Designing an antibody against a helical face of a DUF4298 protein

The surface this binder covers is a stretch of helix on the DUF4298 domain-containing protein from Cruoricaptor ignavus, where hydrophobic side chains lie among charged and polar ones. The binder is an antibody Fv, made of a heavy and a light variable domain.

The target sequence is: MTDLEKRVAAFETSFNHIDNTLKKFEKALSNLKNAQADLQKLEEYYYNGWAEDLEADRRGEISNGIKRGILSEDAIYNLLGESRSIGVEMIKVAIKMVE

The starting design is: VH: QVQLVQSGPEVKKPGTSMKISCKASGFPSDLLEVQWVRQARGQRLEWIGWILTFIDDKNYAQKFQERVTITRDMSTSTAYMELSSLRSEDTAVYYCAAEDLSEDDKDYWGQGTLVTVSS VL: DIQMTQSPSSLSASVGDRVTITCRASQSVRSYLNWYQQKPGRAPKLLIYAASNLQSGVPSRFSGSGSGTDFTLTISSLQPEDFATYYCQQVFGFSFTFGQGTKLEIK

Predicted complex (target, then binder):
């Protein structure tokens, strides 16, 4: 291949990769935007209701057939923390995209 | 000439409080994540807490939760860390470190502040 | 808070040796892991961020690998200025935690 052909092919590949990435991200971003209310409710529950429900579970007040992984010590806290970490990364990326 | 400059060394009595400043200068933006870390002589680095200065969002290590307050003053580009009910085991060098979120891959550390808690 | 365990606690090596230091997290931190170098009386210096990305100005003999719970810092050919203490730090979520450190000494 000529140097011209190598250059054009490389940028064509990069263009297609970026185009696909932006389309997938736009869908994921829309889903995350729609999930913000649920995330806020979960945060409120964690700080205002979770401890009481954990104690009720310890007393046997939740039947064994009910999934209750959210009552583990770390489950909700780690999910909220993951959201924070992704949010910080989004700020860094967003600044690059708009400059 | 991006830098973090911390306030000078302190000698404190047990039961009192100390407050260290960390002034940021030369950073391209106000979008800073500042963390506070301490190290007693011969010991490991110990994380105390962080602050996202631009939204005043913060979190502390469980060990310090009831004694530490991290704040900032956006007008002077300065972060603060206050530790109350001091004990002799709080004797350490205290560092601030910052990342400007508008710049990738850059992490700056202050010079450190020795706090000595003596009975 | 996520516990970080470094291995070994100390290590003796000669100039030119390949050195490997490991860090294990008590739960997944994804790739949110930094490596620092610290010399006595000085602030830590960031070497590696996000598990594998080399900080600007850090020599290419340093490299990082791993994700999830197991991470490795490698120095491919040890130089005299590399004798220091090395720390990992996880920065996932709300709390950041350091490993206990690995002291690298001249043999």
């Amino acid at each position: 291949m000529t140097d011209l052909e190598k250059r054009v092919a490389a940028f064509e590949t990069s263009f297609n990769h970026i185009d696909n990435t932006l389309k997938k991200f736009e869908k994921a971003l829309s889903n995350l935007k729609n999930a913000q209310a649920d995330l806020q409710k979960l945060e409120e529950y964690y700080y205002n209701g979770w401890a009481e429900d954990l104690e009720a579970d310890r007393r046997g007040e939740i039947s064994n057939g009910i999934k209750r992984g959210i009552l583990s010590e770390d489950a909700i806290y780690n999910l909220l923390g993951e959201s924070r970490s992704i949010g910080v990364e989004m700020i860094k990326v967003a600044i690059k995209m708009v400059e | 000439q991006v830098q973090l400059v911390q306030s000078g060394p302190e000698v404190k009595k047990p039961g009192t409080s100390m407050k260290i400043s960390c002034k940021a200068s030369g950073f391209p933006s106000d979008l800073l994540e500042v963390q506070w870390v301490r190290q007693a002589r011969g010991q490991r680095l110990e994380w105390i807490g962080w602050i996202l200065t631009f939204i005043d969002d913060k979190n502390y290590a469980q060990k310090f939760q009831e004694r530490v307050t991290i704040t900032r003053d956006m007008s002077t580009s300065t972060a603060y860390m206050e530790l109350s009910s001091l004990r002799s085991e709080d004797t350490a060098v205290y560092y601030c470190a910052a990342e400007d979120l508008s710049e990738d891959d850059k992490d700056y550390w202050g010079q450190g502040t020795l706090v000595t808690v003596s009975s | 808070d996520i516990q970080m365990t470094q291995s070994p606690s100390s290590l003796s090596a000669s100039v030119g040796d390949r050195v490997t230091i490991t860090c294990r997290a008590s739960q997944s931190v994804r790739s949110y892991l930094n490596w620092y170098q610290q010399k006595p009386g000085r602030a830590p210096k960031l070497l590696i961020y996000a598990a594998s990305n080399l900080q600007s100005g850090v020599p290419s003999r340093f490299s990082g690998s791993g994700s999830g719970t197991d991470f490795t810092l490698t120095i491919s050919s040890l130089q005299p200025e590399d004798f220091a203490t090395y720390y990992c730090q996880q920065v996932f979520g709300f709390s950041f935690t350091f490993g206990q450190g690995t002291k690298l000494e001249i043999k």

Residues are numbered sequentially along each chain, not by an antibody scheme. All structures and outcomes here are computed predictions, not measurements, and real binding may differ. Each variant is made from the best design so far, called the reference, and compared with it.

Is it true that heavy Asn59Leu with light Phe94Leu strengthens binding to the target? No, predicted binding gets weaker, and the starting design remains the reference. Light Phe94, in CDR-L3, lies against target Tyr77, Leu80, Gly81 and Arg84, and the smaller leucine no longer reaches Leu80. In CDR-H2, heavy Asn59 only grazes target Tyr77, whereas its replacement rests on target Arg84.

The neighbours rearrange too. Heavy Glu33 moves its salt bridge from target Arg84 to Lys92, heavy Trp50 shifts from target Arg84 to Val88, and heavy Asp57 pairs with the arginine instead. Either the missing ring or this reshuffling could account for the decline.

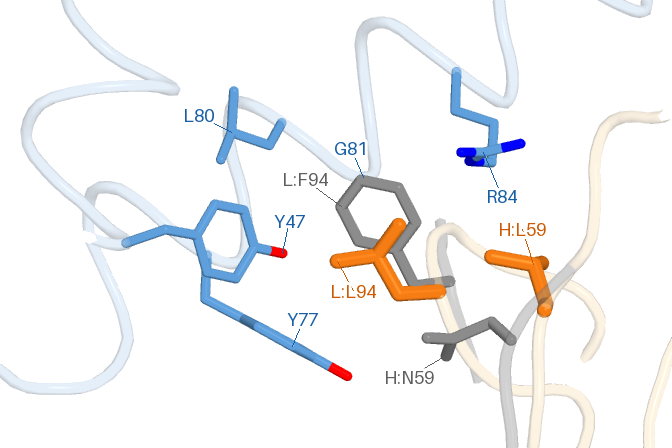
Light Phe94Leu and heavy Asn59Leu near target Tyr77, Leu80, Gly81 and Arg84, with old side chains in gray, new ones in orange and target residues in blue. In every panel, a dashed line is a polar contact in that particular model; a bond that most other predictions lack is treated as absent in the text.

Would heavy Leu52Ala with light Phe94Tyr make this a better or a worse binder? Worse, according to the prediction, so neither is kept. Heavy Leu52, in CDR-H2, brushes target Arg84 and Val88, while alanine brushes only Arg84. The tyrosine keeps the contacts of light Phe94 and adds a hydrogen bond to the backbone of target Leu80. A new hydrogen bond need not be a net gain, since a hydroxyl gives up water to form it, and trimming the leucine may also remove useful hydrophobic bulk.

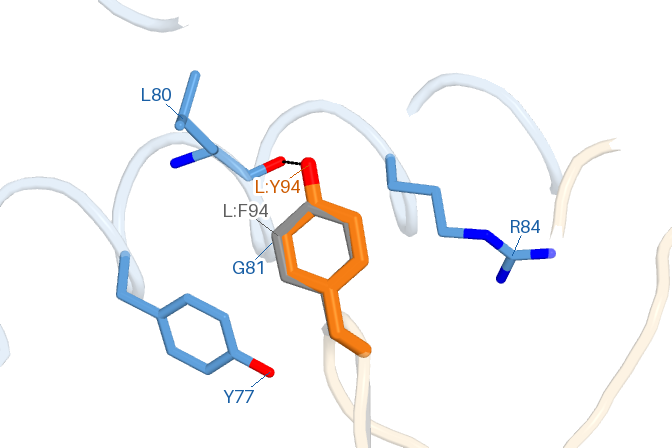
Light Phe94Tyr beside target Tyr77, Leu80, Gly81 and Arg84.

How does heavy Leu101Val with light Gly93Phe compare with the reference? It is predicted to fall far short. In the reference, heavy Leu101 of CDR-H3 nestles against target Val88, Ile91 and Lys92, and light Gly93 of CDR-L3 hydrogen bonds through its backbone to target Arg84 and Ser85. The variant cannot be placed reliably on the target, so its contacts are unknown. Plausibly valine is too short for the hydrophobic patch, or the ring disturbs a loop that runs close to the helix.

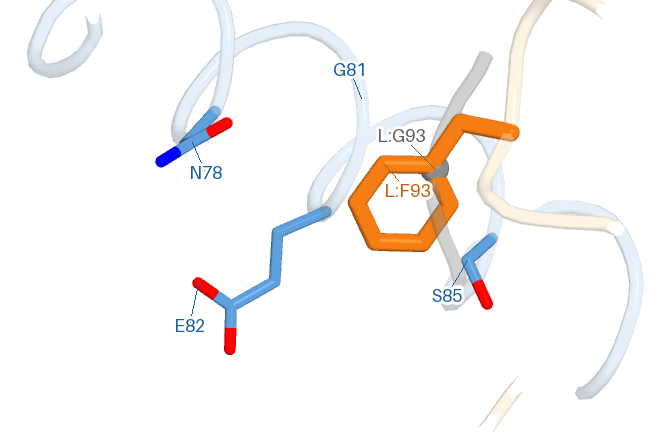
Light Gly93Phe with target Asn78, Gly81, Glu82 and Ser85.

What is the consequence of heavy Asp104Pro with light Leu33Phe? Predicted binding is enhanced, and both mutations enter the reference. Heavy Asp104, in CDR-H3, forms a salt bridge with target Lys96, which proline trades for packing against target Lys92. Exposed salt bridges are often worth little, and proline may steady the loop while meeting the hydrocarbon part of the lysine. Light position 33, in CDR-L1, has no lasting contact with the target before or after, so any contribution from it is probably indirect.

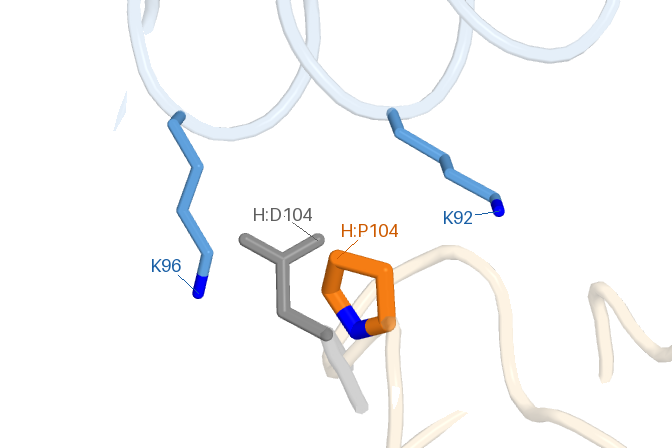
Heavy Asp104Pro beside target Lys92 and Lys96.

Does binding drop with heavy Leu31Pro and light Phe33Leu? Yes, it is predicted to drop, and the reference stands. Heavy Leu31, in CDR-H1, scarcely reaches target Ile95, while proline settles against it. The light mutation restores the original leucine, again without a steady hold on the target. These contacts do not explain the loss. Proline may strain its loop, or light Phe33 may give useful internal support.

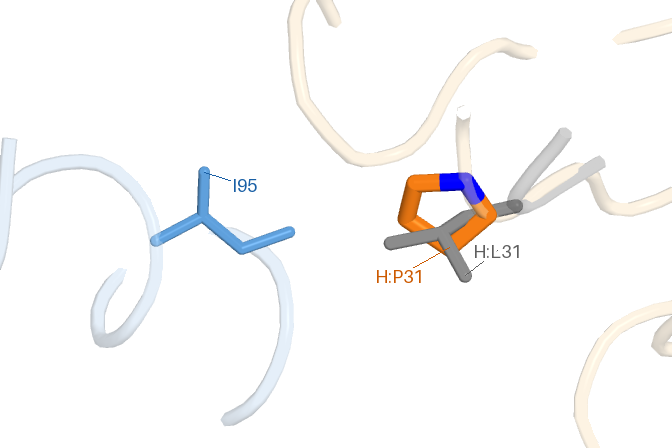
Heavy Leu31Pro beside target Ile95.

True or false: do heavy Ser102Ala and light Phe94Val together strengthen binding? False; modelled binding weakens, and both are dropped. Alanine at heavy position 102, in CDR-H3, still lies on target Ile95, but the backbone hydrogen bond to target Lys96 disappears. Valine at light position 94 keeps target Tyr77 and gives up Leu80, Gly81 and Arg84, and neighbouring light Gly93 loses its backbone bond to target Arg84. As with leucine earlier, a smaller side chain covers less of the helix, which may contribute to the decline.

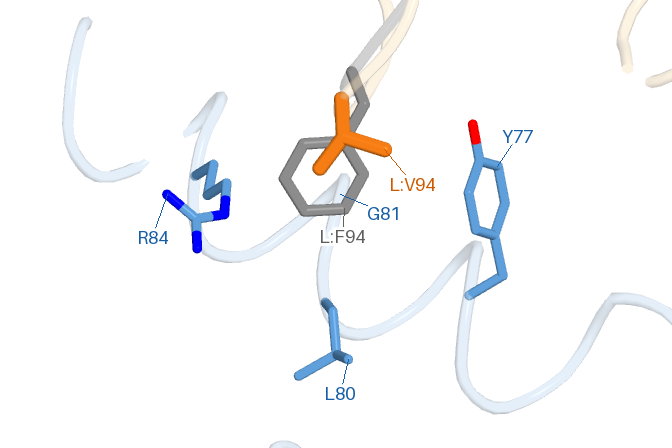
Light Phe94Val with target Tyr77, Leu80, Gly81 and Arg84.

Would the binder be better or worse with heavy Pro104Leu and light Phe94Tyr? It is expected to be worse, so the reference is unchanged. Where the proline meets target Lys92, leucine leans on target Lys96, and it probably leaves the loop more flexible. The tyrosine again preserves the ring's contacts and bonds to the backbone of target Leu80. It has now appeared in two losing variants, which casts suspicion on the hydroxyl without isolating it.

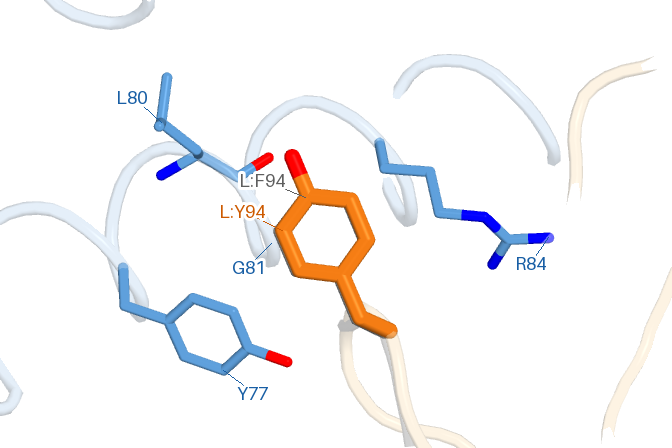
Light Phe94Tyr among target Tyr77, Leu80, Gly81 and Arg84.

How does light Phe92Tyr with light Gly93Ser fare against the reference? It is predicted to underperform by a wide margin. In the reference, light Phe92 of CDR-L3 rests on target Glu82, and the glycine backbone bonds to target Arg84 and Ser85. No trustworthy arrangement emerges for the variant. Both changes look modest, but glycine can adopt backbone shapes that are costly even for serine, and the tyrosine hydroxyl may add a burden of its own.

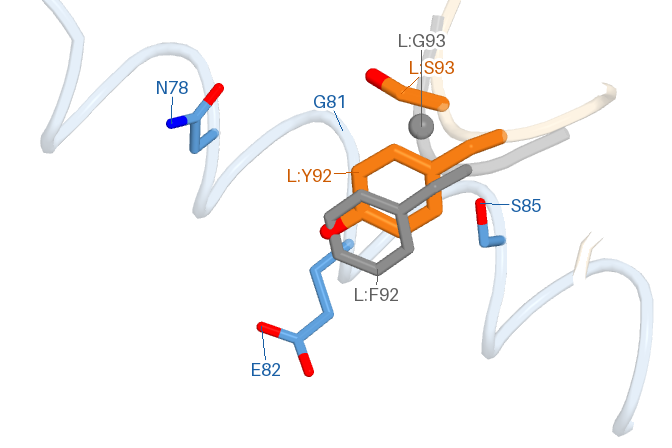
Light Gly93Ser and Phe92Tyr with target Asn78, Gly81, Glu82 and Ser85.

What do light Tyr32Gln and light Gly93Pro mean for binding? The prediction is greatly reduced binding, and neither is retained. Light Tyr32, in CDR-L1, normally covers target Ser85, which the backbone of light Gly93 also engages along with target Arg84. Once more the complex is too uncertain to read. Glutamine removes an aromatic surface, and proline restricts the backbone and lacks an amide hydrogen, so either could unsettle this region.

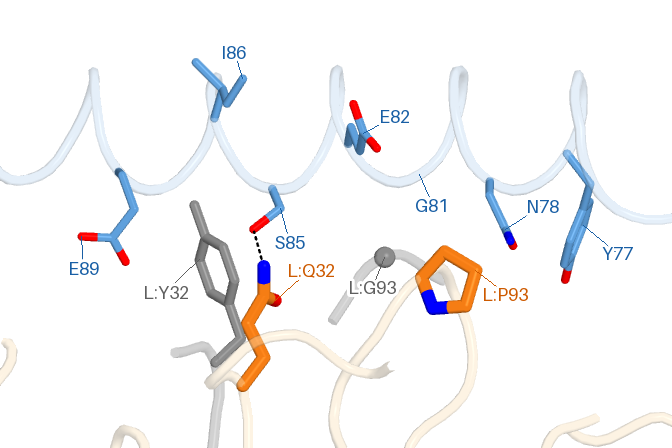
Light Gly93Pro and Tyr32Gln near target Gly81, Glu82, Ser85, Ile86 and Glu89.

Does binding drop with heavy Asp57Lys and light Ser95Asp? No, predicted binding climbs, and this variant becomes the reference. Light Ser95, in CDR-L3, has no steady partner, whereas aspartate both hydrogen bonds to target Tyr77 and packs against it. A carboxylate is a good acceptor for a tyrosine hydroxyl, which may explain the fit. Light Phe92 also gains contact with target Ser85, while light Gln27 loses its hydrogen bond to target Asn78. Heavy position 57, in CDR-H2, makes no consistent contact in either form, but its charge reversal could still matter, so the credit belongs to the pair.

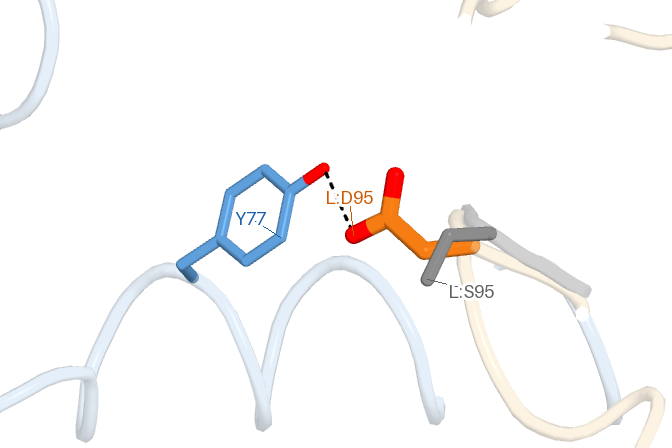
Light Ser95Asp beside target Tyr77.

Is it true that heavy Asn59Ile with light Phe94Tyr tightens binding? No, computed binding is much weaker, and the reference stays. Isoleucine exchanges the asparagine's faint touch on target Tyr77 for packing on target Arg84, as leucine did. The tyrosine keeps the ring's usual neighbours, this time without the extra hydrogen bond, and light Phe92 parts from target Ser85. A hydrophobic group may be unwelcome beside the arginine, although the contacts hardly explain so large a fall.

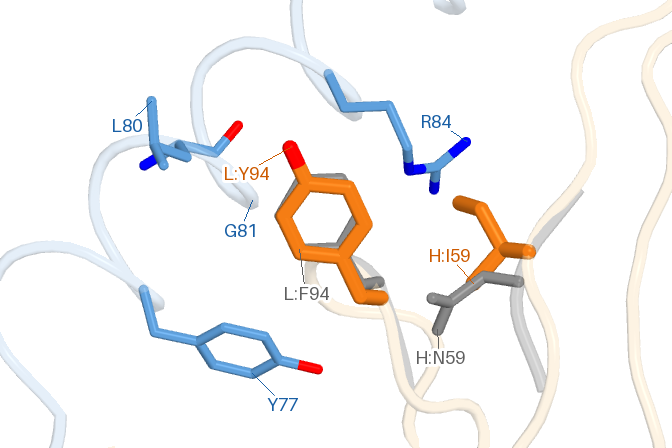
Light Phe94Tyr and heavy Asn59Ile with target Tyr77, Leu80, Gly81 and Arg84.

Would heavy Phe54Leu with heavy Leu101Arg leave binding better or worse? Far worse in the prediction, so both are set aside. Heavy Phe54, in CDR-H2, presses on target Ile91, which leucine only skims. Arginine abandons the contacts of heavy Leu101 with target Val88, Ile91 and Lys92 and merely grazes Ile95. Light Arg30 also stops packing on target Glu82, as does light Phe92 on target Ser85. A positive charge probably suits a hydrophobic patch next to a lysine poorly, and both mutations uncover target Ile91.

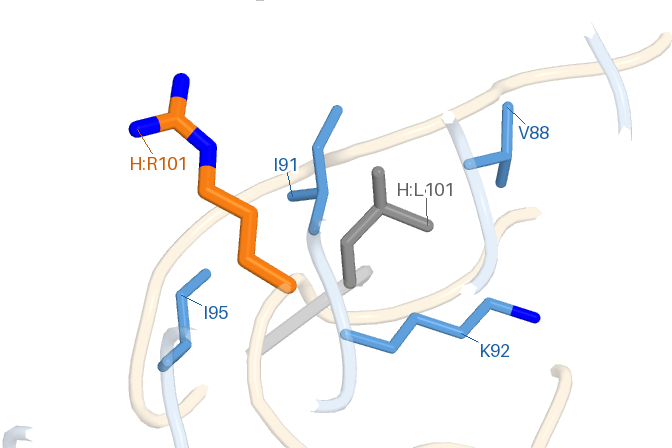
Heavy Leu101Arg with target Val88, Ile91, Lys92 and Ile95.

Where does heavy Leu101Val with light Tyr32Lys stand relative to the reference? It is predicted to fall well below it. The mutations replace the leucine that covers target Val88, Ile91 and Lys92 and the ring that covers target Ser85, and no dependable binding geometry results. Both variants containing this valine have ended that way, but each also alters a light chain contact, so the valine cannot be blamed alone.

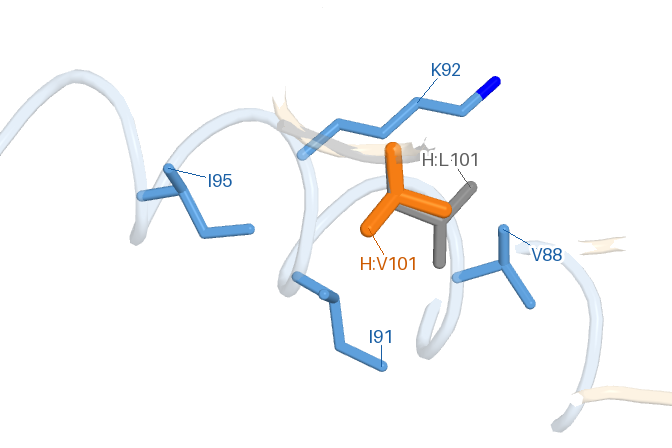
Heavy Leu101Val, laid onto the earlier design's pose, with target Val88, Ile91, Lys92 and Ile95.

What follows from heavy Leu101Glu with light Asp95Gln? Predicted binding is sharply reduced, and neither is carried forward. Glutamate leaves the leucine's place on target Val88, Ile91 and Lys92 for Ile95, and glutamine keeps only a glancing touch on target Tyr77, without the aspartate's hydrogen bond. Heavy Leu32 picks up target Lys92, but heavy Ser102 loses target Ile95 and light Phe92 loses target Ser85. Side chains of either charge have now left the leucine's patch, suggesting that it prefers a nonpolar partner.

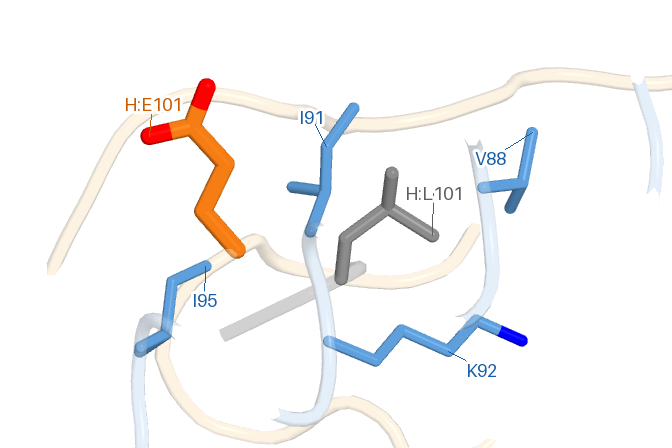
Heavy Leu101Glu with target Val88, Ile91, Lys92 and Ile95.

Does binding drop with heavy Leu101Tyr and light Gly93Leu? Yes, modelled binding drops, and the reference holds. Tyrosine preserves the packing on target Val88, Ile91 and Lys92. Where the reference glycine bonds only to target Ser85, leucine makes backbone bonds to target Arg84 and Ser85 and lies against Asn78, Gly81 and Glu82. However, light Phe92 stops packing on target Glu82, and light Asp95 on target Tyr77. A side chain can therefore fit at light position 93, though possibly at its neighbours' expense.

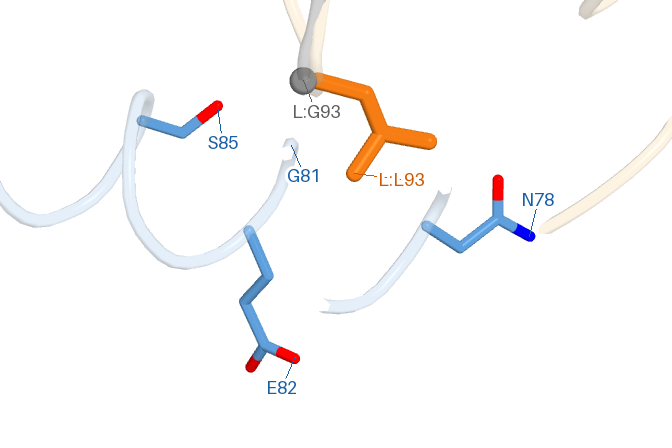
Light Gly93Leu with target Asn78, Gly81, Glu82 and Ser85.

The best design overall carries heavy Asp57Lys and Asp104Pro with light Leu33Phe and Ser95Asp. It is predicted to bind far better than the starting design, and its interface is modelled with confidence.

Its sequence is: VH: QVQLVQSGPEVKKPGTSMKISCKASGFPSDLLEVQWVRQARGQRLEWIGWILTFIDKKNYAQKFQERVTITRDMSTSTAYMELSSLRSEDTAVYYCAAEDLSEPDKDYWGQGTLVTVSS VL: DIQMTQSPSSLSASVGDRVTITCRASQSVRSYFNWYQQKPGRAPKLLIYAASNLQSGVPSRFSGSGSGTDFTLTISSLQPEDFATYYCQQVFGFDFTFGQGTKLEIK

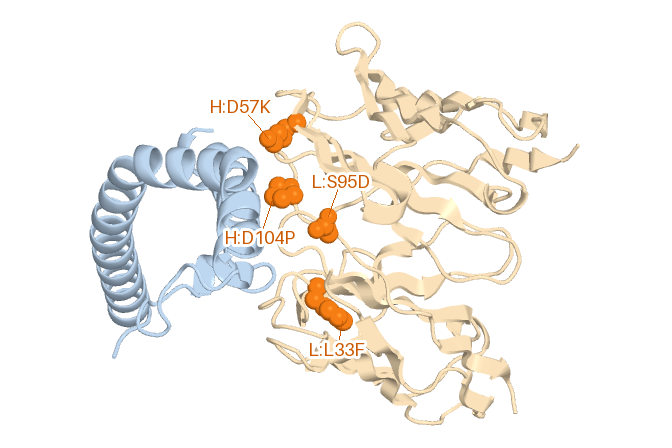
The whole final complex, with the target in pale blue, the binder in pale orange and side chains that differ from the start as orange spheres.

The predictions favor a binder that covers both hydrophobic parts of this helical face. Around target Val88, Ile91 and Lys92, that means leucine at heavy position 101, accompanied by heavy Leu52 and Phe54. Around target Tyr77, Leu80 and Gly81, it means phenylalanine at light position 94. Between them, the preferred design keeps light Gly93 for its backbone bond to target Ser85, with the aromatic light Tyr32 and Phe92 close by.

Charges are matched by heavy Glu33 on target Arg84, where heavy Trp50 also packs, by heavy Glu99 on target Lys92, and by light Arg30 on target Glu82, though none of these was varied. At the edges, the predictions favor heavy Pro104 against target Lys92 and Lys96 and light Asp95 against target Tyr77, each together with the mutation that accompanied it.

Bearing in mind that every mutation came in a pair, the predictions argue against shortening, charging or enlarging heavy Leu101, replacing light Gly93 or Tyr32, shrinking light Phe94 or giving it a hydroxyl, and putting leucine or isoleucine at heavy position 59.